# An antibody Fv against a DUF2007 domain

The starting design is an antibody Fv modelled against a DUF2007 domain-containing protein from the TACK group. Every structure and outcome here is predicted, and none rests on measurement.

Target: MEVILYVKRENAEKLRNILLKDEVVSKANVIFKDAETMDKEGFYIRVMGDEEQCKKAIELSKDLAEEVTGEEREKILEIMRKEDEEMLSGFSGVFR

Starting design: VH: QVQLVQSGAEVKKPGSSVKVSCKASGGTYNYRIDMWVRQAPGQGLEYLGYILDQLGKINYNEKFKGRVTITADKSTSTAYMELSSLRSEDTAVYYCARLELTYDYPGEWYWGQGTMVTVSS VL: DVVMTQSPLSLPVTLGQPASISCRSSQSLVNDTGNTVLSWFQQRPGQSPRRLIFKVSNRDSGVPDRFSGSGSGTDFTLKISRVEAEDVGVYYCMQSMENPWTFGQGTKLEIK

In silico complex, binder last:
Amino acid sequence: MEVILYVKRENAEKLRNILLKDEVVSKANVIFKDAETMDKEGFYIRVMGDEEQCKKAIELSKDLAEEVTGEEREKILEIMRKEDEEMLSGFSGVFR
Amino acid sequence: QVQLVQSGAEVKKPGSSVKVSCKASGGTYNYRIDMWVRQAPGQGLEYLGYILDQLGKINYNEKFKGRVTITADKSTSTAYMELSSLRSEDTAVYYCARLELTYDYPGEWYWGQGTMVTVSS
Amino acid sequence: DVVMTQSPLSLPVTLGQPASISCRSSQSLVNDTGNTVLSWFQQRPGQSPRRLIFKVSNRDSGVPDRFSGSGSGTDFTLKISRVEAEDVGVYYCMQSMENPWTFGQGTKLEIK
Repeated sequence: MEVILYVKRENAEKLRNILLKDEVVSKANVIFKDAETMDKEGFYIRVMGDEEQCKKAIELSKDLAEEVTGEEREKILEIMRKEDEEMLSGFSGVFR
Repeated sequence: QVQLVQSGAEVKKPGSSVKVSCKASGGTYNYRIDMWVRQAPGQGLEYLGYILDQLGKINYNEKFKGRVTITADKSTSTAYMELSSLRSEDTAVYYCARLELTYDYPGEWYWGQGTMVTVSS
Repeated sequence: DVVMTQSPLSLPVTLGQPASISCRSSQSLVNDTGNTVLSWFQQRPGQSPRRLIFKVSNRDSGVPDRFSGSGSGTDFTLKISRVEAEDVGVYYCMQSMENPWTFGQGTKLEIK
């Protein structure tokens, strides 16, 4: 399960600390990406985990960030998944 | 800067198991590959496997399949390598190495100090 | 397994002179995206290894420019333009094209 959040730069450090310190969310995979990819200031946050972890991340962030949905969410996920493949390819062979 | 500190040296009997820990400090939320390598006395480097926990990827050297288990604990920033059914030829220094990756950088490898595992009767 | 063969295995060098280490792989190290996944590592006496070069010719951060890498496909070279005392150690090439990842046998560089 994956959730995308958007945080303005002024709130990013505060939100990072909140998510890092939470016993539930800190066990999920939490990745920050600079939003300049979409010509926006701030960060996208990809939370990859189970339903409880993702719901908790949304709840903890509701005062600092917005959940990204719809077409914008799918575009960011596509970009990040493609970047994951390129990153792995740069450091390891892909047979095929 | 990331620092990797491994657990202390161990002396083990043949047939037993060893679990080496590798604790990281100073890292970020970036993607991380934790690789395990060993070096027998007077010998070269030998790859055991890696874990990229954030993408759910694990790879083991088939030579050790069934004897090597690599895990990670995100809450303590610690990776583990367990080697079972120990033999005298498993006597070696065991290293963990972490590659921290960002989308914008080539990444850097950080190495633990090594853990000597001696297997003797 | 991909076999990585280094030459020479022992390399005595006069301080300030160039050194050259060869590494050959048993198969191409070029992956599907055109990257050549060959790295060079240095292990100083009593220390953990460190990476010097990745993707054939790219120096890691903090690696002196007297170290350079070159090669293509299956034949690779690490060069030190002027050997310094701190360069003593064992040098390994490594392929990450296929599992298992494999190292060369190592080249021991010594000051004579």

Binder residues are marked HC (heavy chain) or LC (light chain), and unmarked residues are the target's. Numbering runs sequentially along each chain.

HC Tyr31 and HC Tyr103 both touch Ile31 on a target strand and hydrogen-bond to Asp84 on a helix. HC leucines cover the target's Met87, Leu88 and Phe91, while the LC loops meet its tail from Ser89 onward. Each variant is made from and compared with the baseline, the best design so far.

## The CDR1 and CDR2 loops

Q: Do HC Y29I and LC T33Y, one in each CDR1, hurt or help predicted binding?

A: Neither, so the baseline stays. HC Ile29 still touches Leu20 but loses the tyrosine's hydrogen bond to that backbone and its contacts with Arg16 and Phe32. LC Tyr33 hydrogen-bonds to Glu85 instead of Ser89 and also reaches Glu86 and Arg96. Losses and gains may cancel.

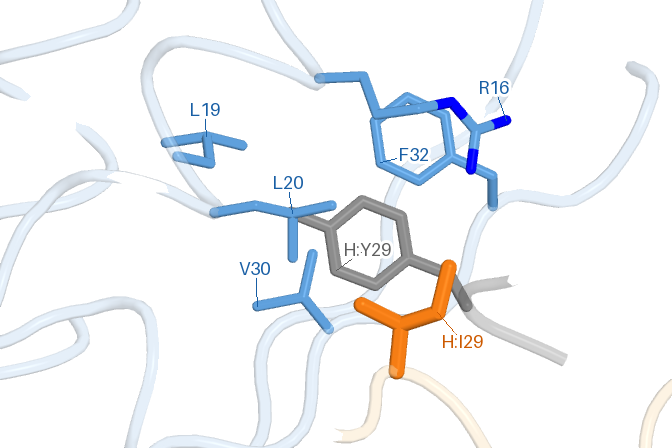
HC Y29I, with the old side chain gray, the new one orange, and target residues including Arg16, Leu20 and Phe32 blue. Only one of the repeated predictions is pictured each time, with dashes for its possible hydrogen bonds; the text goes by what most predictions agree on, which may be fewer bonds.

Q: Is HC L52H, in CDR-H2, a predicted upgrade over the baseline?

A: No, it's a downgrade. The leucine rests against Leu88, whereas the variant has no reliable pose. A polar ring probably suits this hydrophobic neighbour less well.

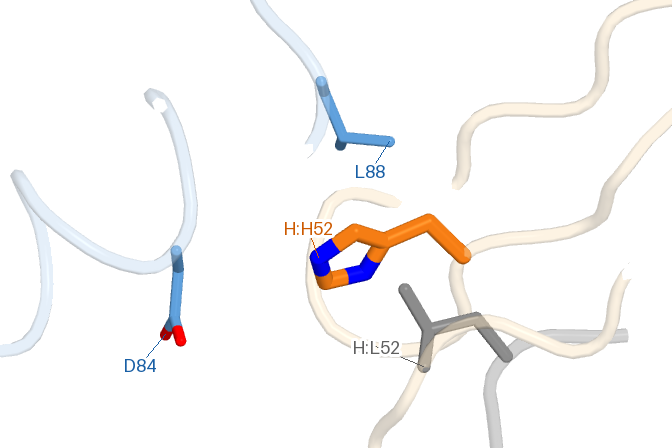
HC L52H beside target Asp84 and Leu88.

Q: What's the predicted effect of the CDR-H2 edits HC Q54N and HC K57N?

A: Negative. In the baseline, HC Gln54 touches Asn29 and hydrogen-bonds to it through its own backbone, while HC Lys57 leans on Leu88. The shorter asparagines may not reach, but the pose is uncertain and neither edit is tested alone.

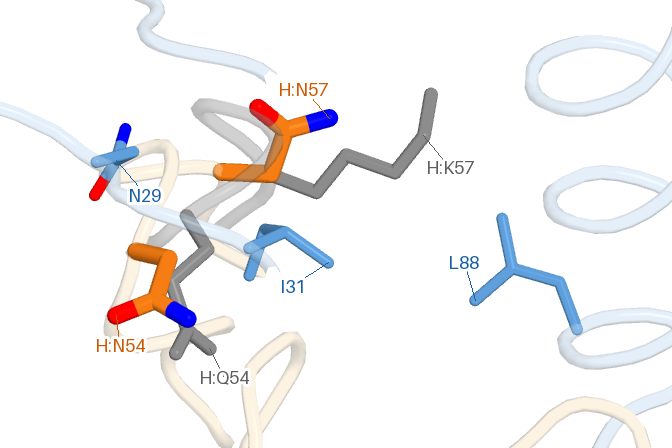
HC Q54N and HC K57N laid onto the baseline pose, with target Asn29, Ile31 and Leu88.

Q: Is HC Y31R, in CDR-H1, expected to hurt or help binding?

A: It hurts. The tyrosine lies against Ile31 and Met87 and hydrogen-bonds to Asp84. Arginine could in principle pair with that aspartate, yet no dependable pose emerges, suggesting that charge cannot replace the ring's fit.

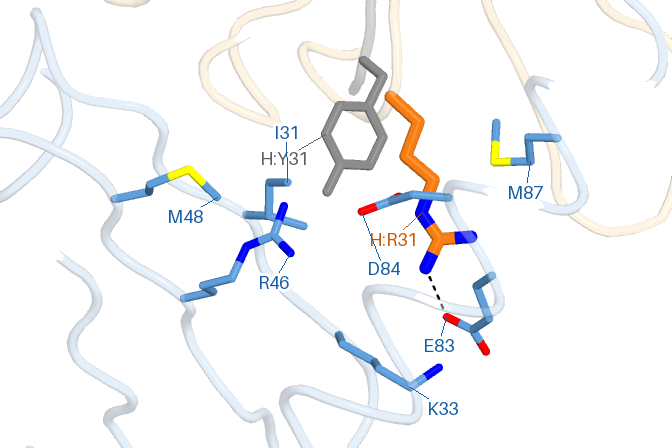
HC Y31R among target Ile31, Arg46, Asp84 and Met87.

Q: Are HC Y29W in CDR-H1 and HC L99W in CDR-H3 an upgrade for modelled binding?

A: No, they're a downgrade. HC Tyr29 contacts Arg16, Leu20 and Phe32, and HC Leu99 contacts Phe91. The variant cannot be placed confidently, perhaps because tryptophan is too bulky at one or both sites.

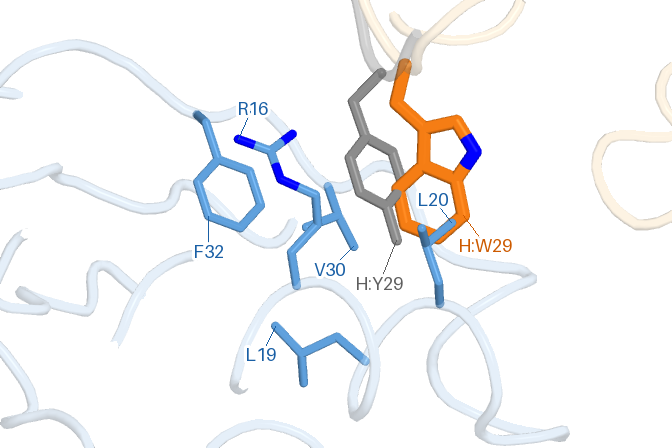
HC Y29W laid onto the baseline pose, near target Arg16, Leu20 and Phe32.

Q: What's the computed effect of HC Y31K on binding?

A: Negative, and its contacts are uncertain. Like arginine, lysine puts a flexible, positive side chain where a ring meets Ile31 and Met87, and it probably fits that surface poorly.

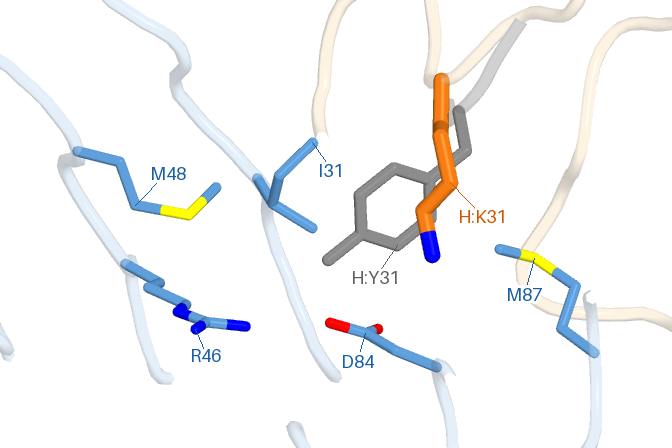
HC Y31K laid onto the baseline pose, with target Ile31, Arg46, Asp84 and Met87.

## CDR-H3 and its neighbours

Q: Do HC L101M and HC T102S, in CDR-H3, hurt or help predicted binding?

A: They help greatly, and both enter the baseline. HC Met101 keeps the leucine's contacts with Met87 and Phe91 and adds Leu88. HC Ser102 grazes Met87, where threonine has no lasting contact. Nearby, HC Tyr103 gains a hydrogen bond to Arg46, and HC Asp104 gains one to the Asp34 backbone. The loop seems better seated, though either edit could be responsible.

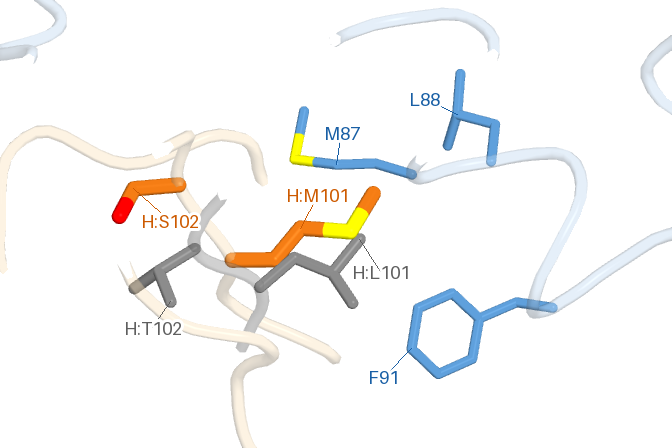
HC L101M and HC T102S with target Met87, Leu88 and Phe91.

Q: Is HC D104Y with LC V37L, in CDR-L1, a predicted upgrade?

A: No, it's a large downgrade. HC Tyr104 gives up the bond to Asp34 and only brushes Lys33, Thr37 and Glu83. The bonds from HC Tyr103 to Arg46 and LC Asn35 to Ser89 also go. LC Leu37 keeps valine's contacts with Gly90 and Ser92, so suspicion falls on the HC edit.

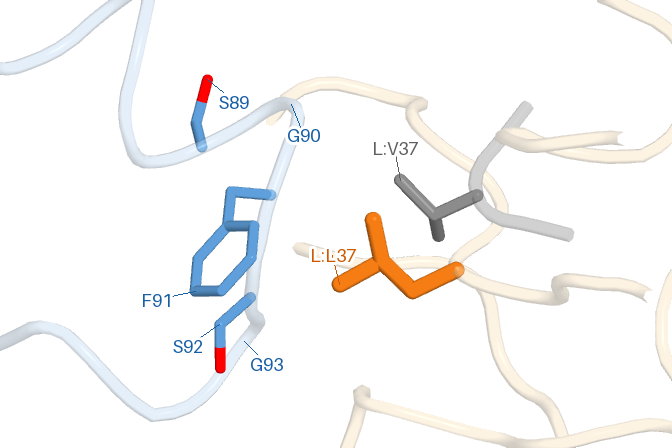
LC V37L beside target Ser89, Gly90 and Ser92.

Q: What's the expected effect of the CDR1 edits HC Y31F and LC N35L?

A: Strongly negative, with no trustworthy pose. In this baseline HC Tyr31 hydrogen-bonds to Arg46 and Asp84, and LC Asn35 to Ser89. Both edits roughly preserve size while removing polar groups, which suggests that these bonds matter at one or both sites.

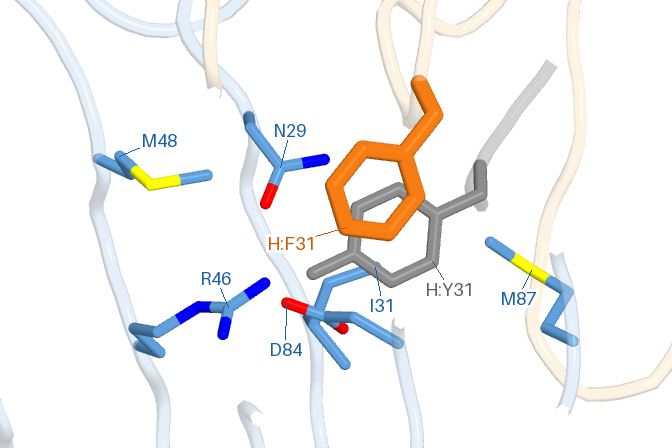
HC Y31F among target Ile31, Arg46, Met48 and Asp84.

Q: Does HC P106L, in CDR-H3, hurt or help modelled binding?

A: It hurts badly. Contacts don't explain this, since the proline makes no steady ones and the variant's pose is uncertain. Proline restricts the backbone and may hold the loop in shape.

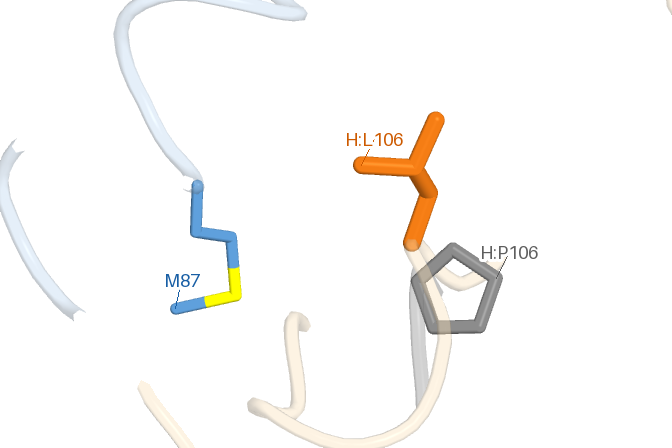
HC P106L with target Met87.

Q: Is HC D104Y alone an upgrade for predicted binding?

A: No, it's a large downgrade even without the LC edit, and no reliable pose results. The compact aspartate and its bond to the Asp34 backbone may anchor the loop in a way a bulky ring cannot.

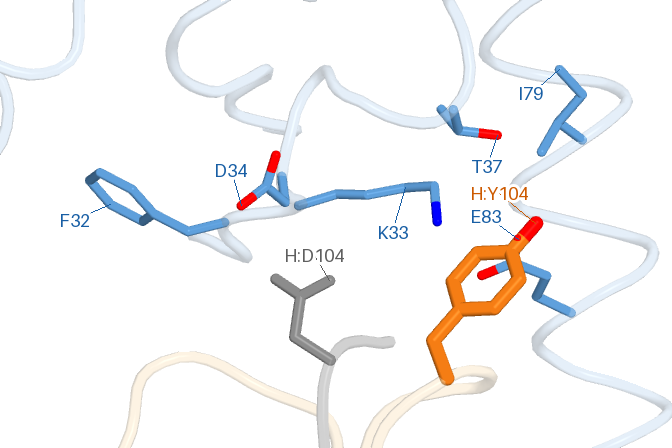
HC D104Y laid onto the baseline pose, near target Lys33, Asp34 and Glu83.

## Around the target's last helix and tail

Q: What's the predicted effect of LC W101Y, in CDR-L3?

A: Positive, and it joins the baseline. The tryptophan touches Ser92 and Val94, whereas the smaller tyrosine meets Phe91 in a shifted pose. HC Met35 also reaches Phe91, and HC Ile33 and HC Tyr50 reach Leu88. This hydrophobic packing apparently outweighs the loss of HC Tyr31's bond to Asp84 and HC Leu52's contact with Phe95.

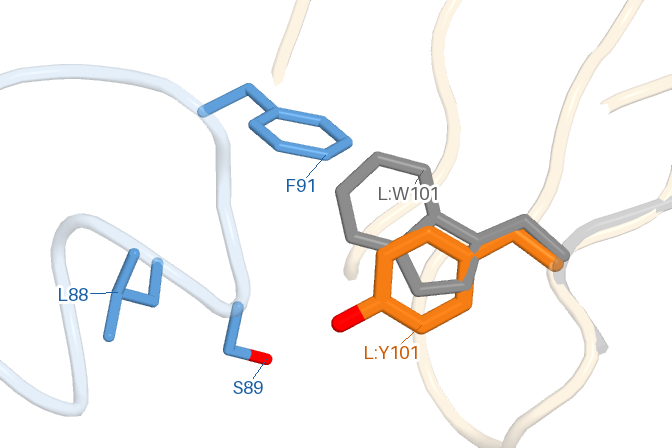
LC W101Y with target Leu88, Ser89 and Phe91, the old binder laid onto the new pose.

Q: Do HC M101L and the CDR-L2 edit LC N58L hurt or help computed binding?

A: They help, and both are carried forward. The restored HC Leu101 touches Met87 and Ser92, just as methionine does in this pose. LC Leu58 skims Val94, where asparagine has no steady contact, and LC Tyr101 gains a hydrogen bond to the Leu88 backbone. These additions may explain the gain, but the edits' shares cannot be separated.

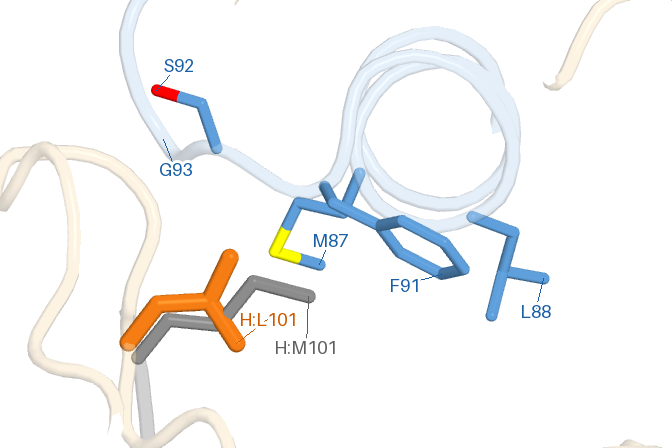
HC M101L with target Met87, Phe91 and Ser92.

Q: Are the CDR1 edits HC Y31R and LC N31R a predicted upgrade?

A: No, they're a large downgrade, and the pose becomes uncertain. HC Tyr31 sits against Ile31, Met48 and Met87 and hydrogen-bonds to Arg46, while LC Asn31 bonds to Glu86. The HC edit, already unfavourable alone in an earlier baseline, may lose packing and repel Arg46. The LC edit's part is unknown.

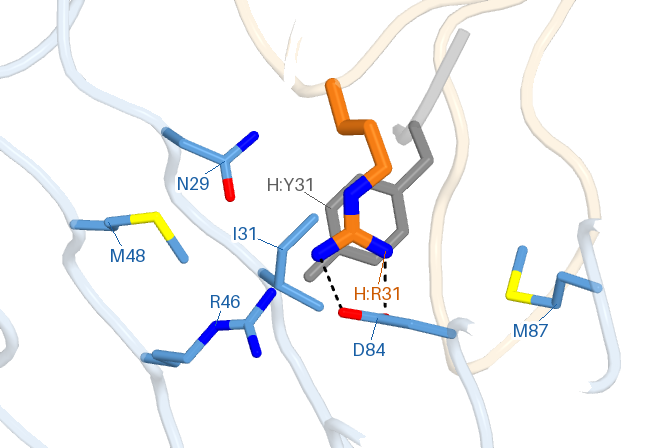
HC Y31R among target Ile31, Arg46, Met48 and Met87.

Q: What's the modelled effect of HC P106F with LC L58N?

A: Strongly negative. HC Pro106 by now touches Val94, and its backbone hydrogen-bonds to Ser92 and Gly93. Phenylalanine instead meets Arg96 in a shifted pose, and LC Asn58 loses the light contact with Val94. HC Tyr50 leaves Leu88, and HC Leu99 leaves Phe91. Losing proline is a plausible cause, given HC P106L, but the LC edit may contribute.

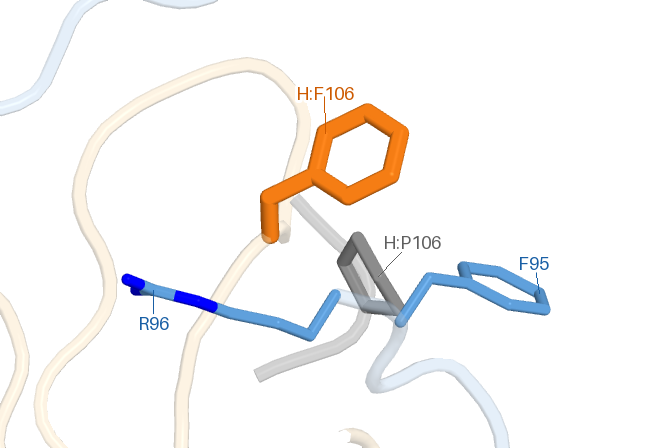
HC P106F with target Phe95 and Arg96, the old binder laid onto the new pose.

## The whole interface

The best design carries HC T102S, LC N58L and LC W101Y. It has a confidently modelled interface and is predicted to bind far better than the start.

Final design: VH: QVQLVQSGAEVKKPGSSVKVSCKASGGTYNYRIDMWVRQAPGQGLEYLGYILDQLGKINYNEKFKGRVTITADKSTSTAYMELSSLRSEDTAVYYCARLELSYDYPGEWYWGQGTMVTVSS VL: DVVMTQSPLSLPVTLGQPASISCRSSQSLVNDTGNTVLSWFQQRPGQSPRRLIFKVSLRDSGVPDRFSGSGSGTDFTLKISRVEAEDVGVYYCMQSMENPYTFGQGTKLEIK

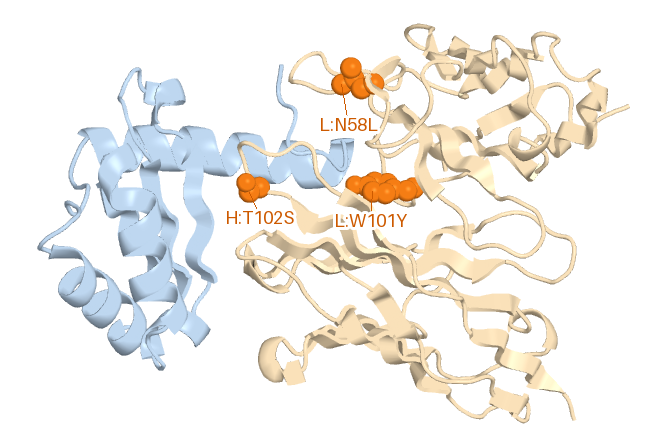
The final complex, target pale blue and binder pale orange, with side chains that differ from the start as orange spheres.

The predictions favor hydrophobic and aromatic side chains around the target's Leu88 and Phe91, supplied by HC Ile33, HC Tyr50, HC Leu52, HC Leu99 and LC Tyr101, where tyrosine is preferred to tryptophan. HC Tyr31 and HC Tyr103 suit the mixed surface nearby, covering Ile31 and Met87 while hydrogen-bonding to Arg46. Polar CDR-L1 residues and LC Lys55 meet Glu86, and HC Lys57 pairs with Glu85.

In CDR-H3, the favored designs have HC Ser102, HC Asp104 and HC Pro106, with leucine or methionine at HC position 101. The predictions argue against a positive charge replacing HC Tyr31, histidine replacing HC Leu52, and bulky substitutes for HC Asp104 or HC Pro106.